The target was the arsenical resistance operon repressor ArsD from Eubacterium, possibly a single domain of it.

Target sequence: MKHKNQITIFAPIGAVKETPEALQIAVTIHALKGAGVNIRLVNFTDSPQDYSENIAVEEVLLRDGPDVFPLTIVDGEVFQKKEYPHYGELLAWSAGVPQVL

Starting nanobody, numbered sequentially like the target rather than by an antibody scheme: QVQLQESGGGLVQAGGSLRLTCALSERNPIILPMGWFRQPPGKEREFVASLFWTGGRTHYTDSVKGRFTISRDNAENTLYLQMNSLKTEDTAVYYCAAAILLGRSVGDFKTYWGQGTQVTVSS

Folding the sequences together gives this model.
Amino acid sequence: MKHKNQITIFAPIGAVKETPEALQIAVTIHALKGAGVNIRLVNFTDSPQDYSENIAVEEVLLRDGPDVFPLTIVDGEVFQKKEYPHYGELLAWSAGVPQVL
Amino acid sequence: QVQLQESGGGLVQAGGSLRLTCALSERNPIILPMGWFRQPPGKEREFVASLFWTGGRTHYTDSVKGRFTISRDNAENTLYLQMNSLKTEDTAVYYCAAAILLGRSVGDFKTYWGQGTQVTVSS
């Protein structure tokens, strides 16, 4: 109930393998899943079709270019571009707390 | 370099149809989505439709669902927009866009735009 919002983080498309930031976010996501958060990280190599599931992802990629990644989608809406979110942000968004300034 | 060439725009009466074409000059690109945007007179550019090249999944803005169909020709690297049951509010400059990876490095991944083609729907 508290963590019902679905969060999807899209890694950069065509990126060279693991960056330190990508490894850090994977650990963060593992911890959040353990706390009951509905969250996943997707990579183009493993699941290219996931990038086509959401109209907002394709629109922002076409409109603004690939530098929008990493891209965070919460319940179909863009919440963050260009940077991986922190644990506290993801936890708040999972509970329906609006993005703060 | 990479170029997108739109064609097929023009003047048409309401209720009519047009088919827009967007040809990509690159022969063997890795294309991710391609899509159509439009800019109505005095308004900002807005999303119309997109197609994810691998798998062919499509998306449409609500105002065009059921009337517009996006499709592709993989052999020709060409994107189409079939516009049926046109309304005066469909009047806009229509732009093709494509997100394309030309190499294996992140620096070779870019979004490209065409110059636009005018669609005018008269009542």

All structures and binding effects here were computed predictions, not measurements.

In round 1, p.Phe109Tyr probably made binding deteriorate sharply relative to the starting design, the first reference. The binder's Phe109, in CDR3, had rested against target Ile13, Leu61 and Pro66, but the variant could not be placed reliably. The added hydroxyl may have suited that nonpolar patch poorly.

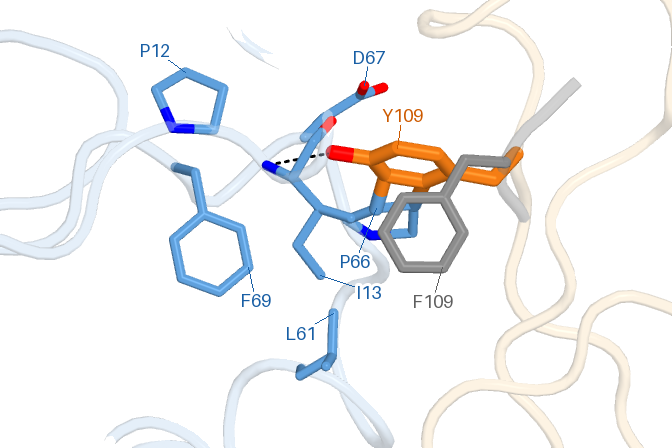
The p.Phe109Tyr site near target Ile13, Leu61 and Pro66, with the old side chain gray, the new one orange and target residues blue. In every panel, a dashed line is a polar contact in that particular model; a bond that most other predictions lack is treated as absent in the text.

Against the reference, p.Thr111Ile was predicted to bind far worse. Thr111 in CDR3 had hydrogen-bonded to the backbone of target Leu61 and touched Leu62. Isoleucine has no side-chain donor, which may explain why no convincing complex emerged.

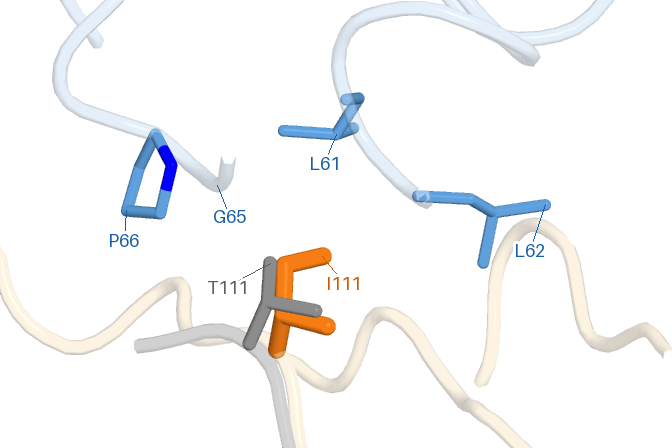
The p.Thr111Ile site with target Leu61, Leu62, Gly65 and Pro66.

Placed in the reference, p.Leu101Ala left predicted binding about where it was. Neither side chain at this CDR3 position touched the target consistently, so trimming it apparently cost little, although binder Arg57 picked up target Glu53. The replacement was not kept.

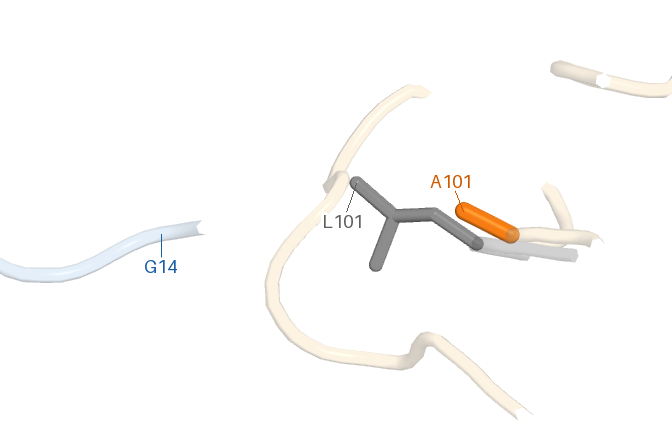
The p.Leu101Ala site with target Gly14.

With p.Ser50Asp in place, expected binding fell steeply. Ser50 in CDR2 had lain against target Glu58 and hydrogen-bonded to it. The variant had no dependable pose, plausibly because aspartate put a larger, negatively charged group beside that glutamate.

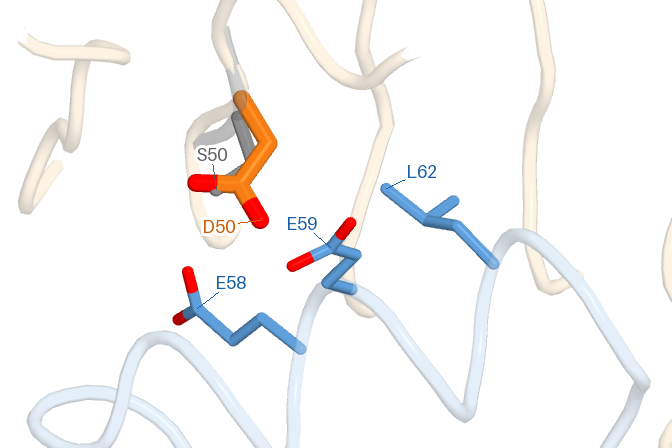
The p.Ser50Asp site with target Glu58, Glu59 and Leu62.

Round 5 tested p.Ser50Lys, which greatly underperformed the reference in the prediction. A positive charge might seem a natural partner for target Glu58, yet the serine's hydrogen bond gave way to no credible binding mode. With both charges failing, lack of room or the cost of burying a charge seemed likelier than repulsion alone.

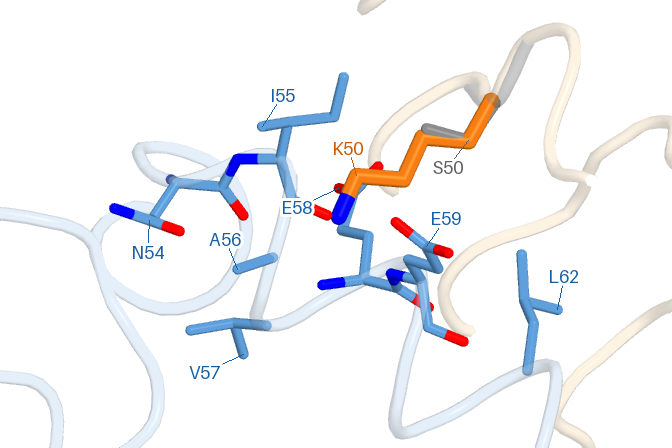
The p.Ser50Lys variant laid onto the reference pose, with target Ile55, Glu58 and Glu59.

For the p.Pro33Lys variant, binding probably worsened greatly. Pro33 in CDR1 had nestled against target Glu58, Leu61 and Leu62, whereas lysine left the docking uncertain. A long, charged side chain presumably fitted badly against the leucines, even with a glutamate nearby.

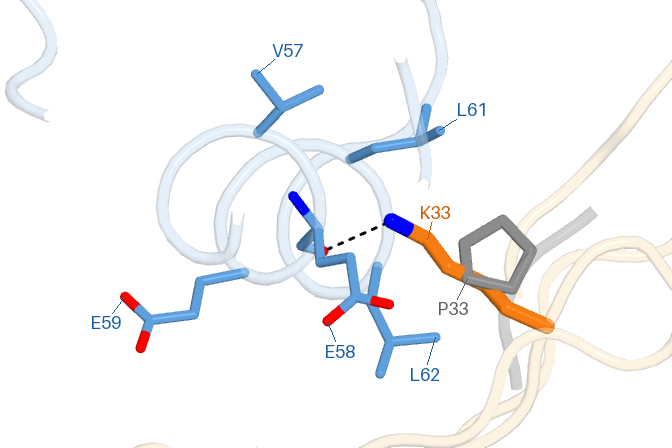
The p.Pro33Lys site with target Glu58, Leu61 and Leu62.

Compared with the reference, p.Ala99Val was predicted to bind far better. Ala99 in CDR3 had reached only target Leu61, while valine also met Leu62, suggesting that its extra methyl groups filled hydrophobic space on the target helix. Elsewhere, binder Arg57, His59 and Val106 gained target Glu53, Glu58 and Ile13, respectively, while binder Phe109 lost its packing against Leu61 and Thr111 its packing against Leu62. This design became the reference.

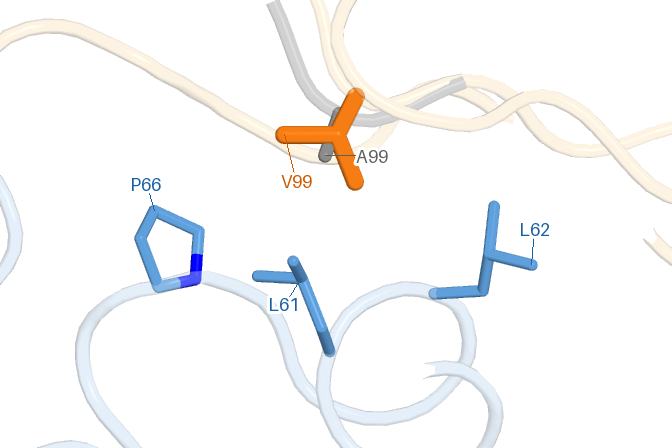
The p.Ala99Val site with target Leu61, Leu62 and Pro66.

Introducing p.Ser50Arg shifted modelled binding very unfavorably. The serine's close fit to target Glu58 was again exchanged for an unresolved complex. Like aspartate and lysine, arginine is charged and larger than serine, strengthening the inference that this position needed something small and neutral.

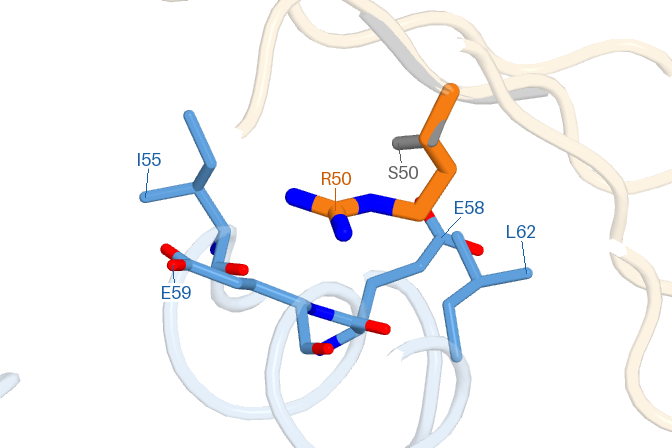
The p.Ser50Arg variant laid onto the reference pose, with target Ile55, Glu58 and Glu59.

With p.His59Ser + p.Ala97Gln, predicted binding dropped a long way. His59 in CDR2 had hydrogen-bonded to the backbone of target Ser52 and leaned on Ile55 and Glu58, while Ala97 in CDR3 had only grazed target Leu62. No trustworthy pose remained. Serine may have been too short or glutamine too bulky, but neither was tested alone.

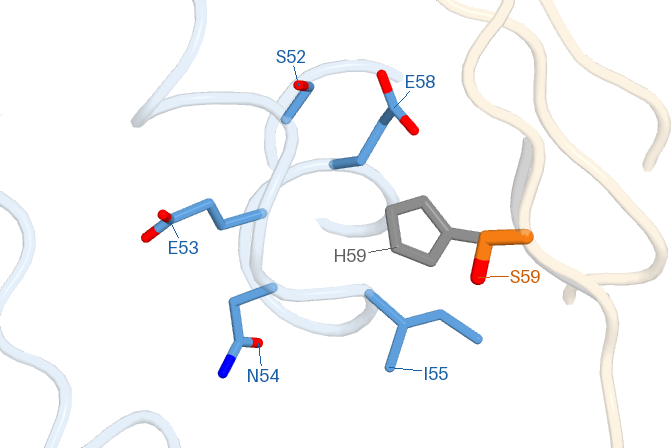
The p.His59Ser site, laid onto the reference pose, with target Ser52, Ile55 and Glu58.

Round 10 brought p.Thr111Asn, which outperformed the reference in the prediction. In that reference, the binder's threonine had hydrogen-bonded to the backbone of target Leu61, Leu62 and Gly65. Asparagine bonded to the backbone of Leu62 and Arg63 and rested on Gly65, and binder Ala97 now packed against Leu62. An amide can satisfy exposed backbone groups near a helix end, which isoleucine's side chain cannot, so well-placed polarity seemed to matter here. The replacement was carried forward.

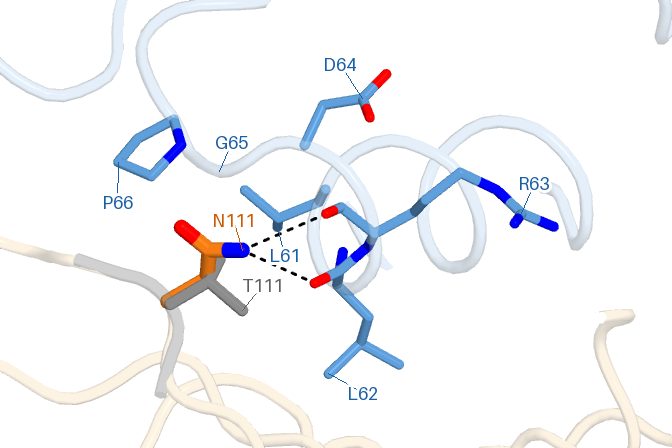
The p.Thr111Asn site with target Leu62, Arg63 and Gly65.

For the p.Pro33Thr + p.Phe109Tyr variant, binding probably improved. Thr33 preserved proline's contact with target Leu61 and Leu62 and added a hydrogen bond to Glu58, while binder Ser50 lost its own bond to that glutamate. Unlike lysine, threonine offered a donor on a compact side chain. Phe109 had by now been lying against target Phe44, and Tyr109 met Ile13 instead.

The tyrosine that had fared so badly in round 1 was thus accommodated in a design also altered at positions 33, 99 and 111. Neither replacement was isolated in this background, so neither could take the credit. Both entered the reference.

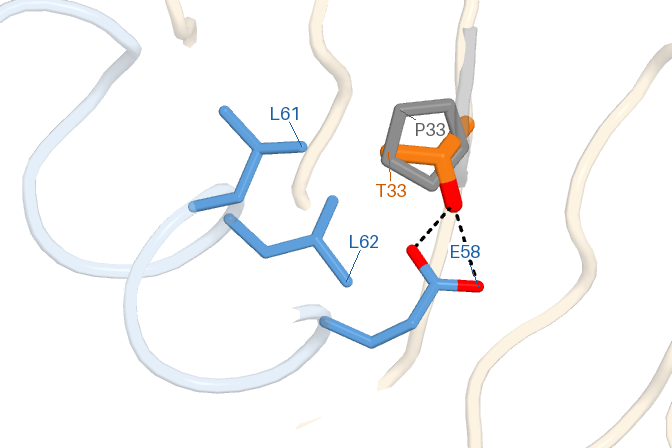
The p.Pro33Thr site with target Glu58, Leu61 and Leu62.

Relative to the reference, p.Gly55Asn was expected to bind about equally well. Gly55 in CDR2 had made no lasting contact, whereas asparagine hydrogen-bonded to target Ser52. Binder Phe52 gained target Tyr51, and binder Arg57 lost Glu53. The new bond may merely have replaced one to water, and the replacement was not adopted.

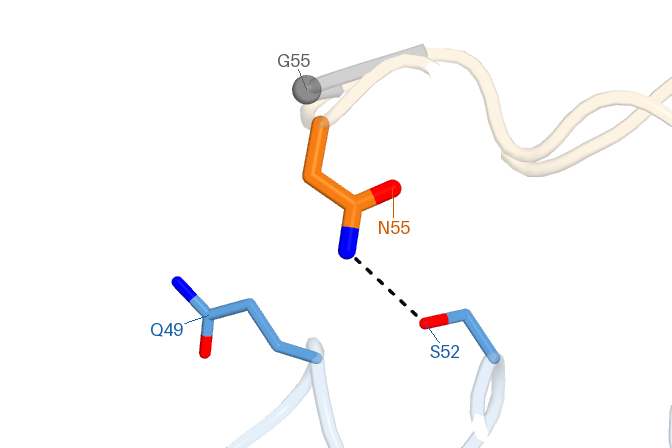
The p.Gly55Asn site with target Gln49 and Ser52.

Adding p.Gly55Asn + p.Lys110Arg to the reference left modelled binding essentially unmoved. Asn55 again bonded to target Ser52 where glycine had not, and position 110 in CDR3 only brushed target Pro66 with either side chain. Binder Phe52 gained target Tyr51, but binder Val106 lost Ile13 and Phe44, perhaps offsetting any benefit. The reference stood.

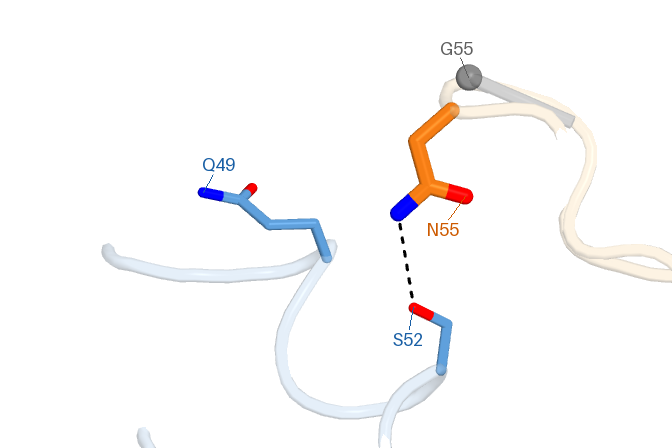
The p.Gly55Asn site in the paired variant, with target Gln49 and Ser52.

With p.Arg57Lys in place, predicted binding stayed roughly level. Arg57 in CDR2 had touched target Ser52 and Glu53, and lysine retained only Ser52. The Glu53 contact therefore seemed dispensable, though arginine remained in the reference.

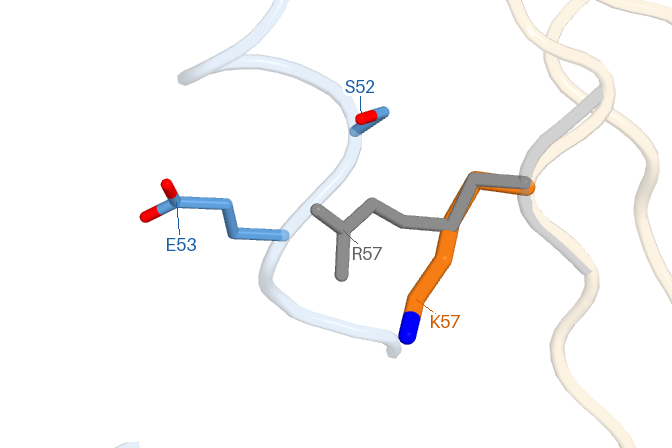
The p.Arg57Lys site with target Ser52 and Glu53.

Round 15 tested p.Lys110Arg alone, which roughly matched the reference in the prediction. Both basic side chains merely skimmed target Pro66, suggesting a peripheral position with little riding on this exchange. Lysine was retained.

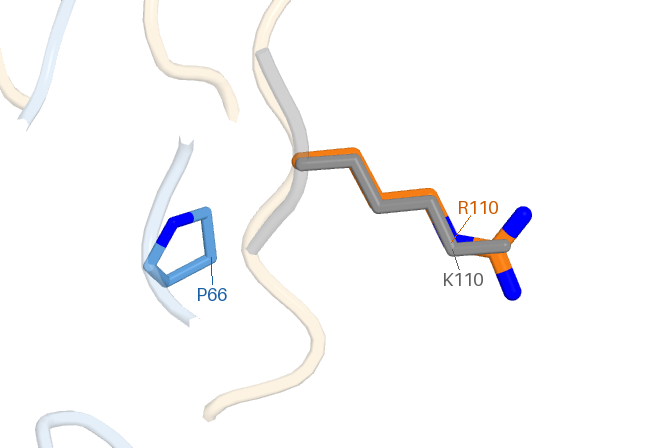
The p.Lys110Arg site with target Pro66.

For the p.Gly55Asn + p.Val106Ile variant, binding probably remained much the same. Val106 in CDR3 had touched target Ile13 and Phe44, but the larger isoleucine kept only Phe44, so extra bulk brought no broader packing. Asn55 supplied its bond to target Ser52, again with binder Phe52 gaining Tyr51 and Arg57 losing Glu53. Neither replacement was kept.

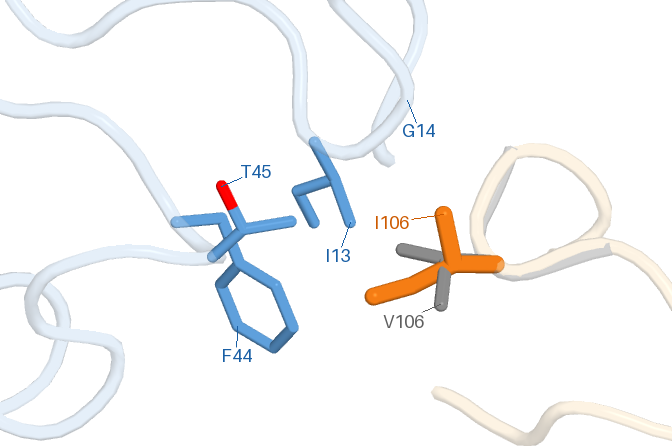
The p.Val106Ile site with target Ile13, Gly14 and Phe44.

Against the reference, p.Gly55Asn + p.Arg104Pro was predicted to bind about as well. Position 104 in CDR3 had no persistent target contact as either arginine or proline. Asn55 bonded to target Ser52 as before, binder Phe52 gained Tyr51, and binder Val106 lost Ile13. The extra hydrogen bond again brought no evident advantage, and the reference was unchanged.

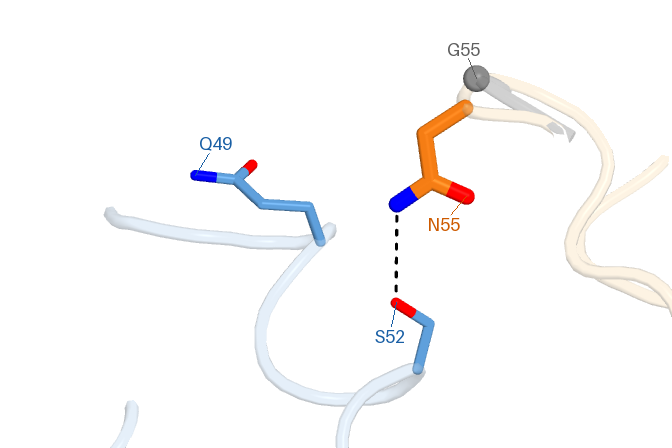
The p.Gly55Asn site in the variant also carrying p.Arg104Pro, with target Gln49 and Ser52.

The best design overall came from round 11 and carried p.Pro33Thr + p.Ala99Val + p.Phe109Tyr + p.Thr111Asn. It had a confidently modelled interface and was predicted to bind far better than the start.

Final sequence: QVQLQESGGGLVQAGGSLRLTCALSERNPIILTMGWFRQPPGKEREFVASLFWTGGRTHYTDSVKGRFTISRDNAENTLYLQMNSLKTEDTAVYYCAAVILLGRSVGDYKNYWGQGTQVTVSS

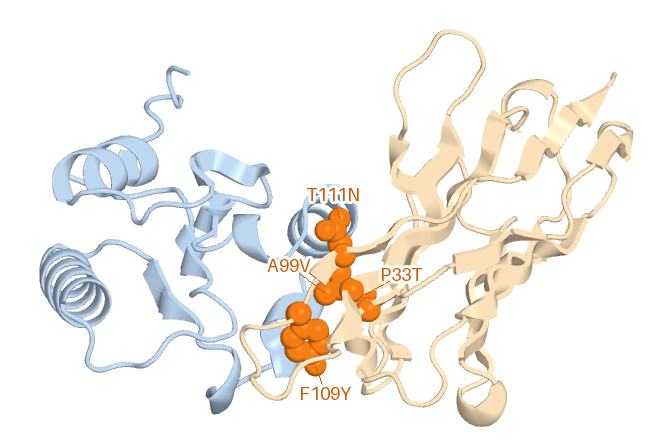
The whole final complex, with the target pale blue, the binder pale orange and side chains differing from the start as orange spheres.

The predictions favored a binder that covered the target helix bearing Glu58, Leu61 and Leu62. That meant a compact hydrophobe at binder position 99, where valine met both leucines, and a polar side chain at 111, where asparagine bonded to the target backbone. Beside Glu58, they favored small, uncharged residues: serine at 50, and proline or threonine at 33.

Around this core, the binder's framework residues Phe37, Phe47 and Trp113, never varied, covered target Ile55, Glu59, Leu62 and Arg63, and binder His59 bonded to the backbone of target Ser52. Binder Leu32, Val106 and Tyr109 covered target Ile13 and Phe44, though tyrosine was tolerated only in the later background. The replacements tried at binder positions 55, 57, 101, 104, 106 and 110 made little predicted difference. The predictions argued against charged residues at 50, lysine at 33, isoleucine at 111, and serine at 59 combined with glutamine at 97.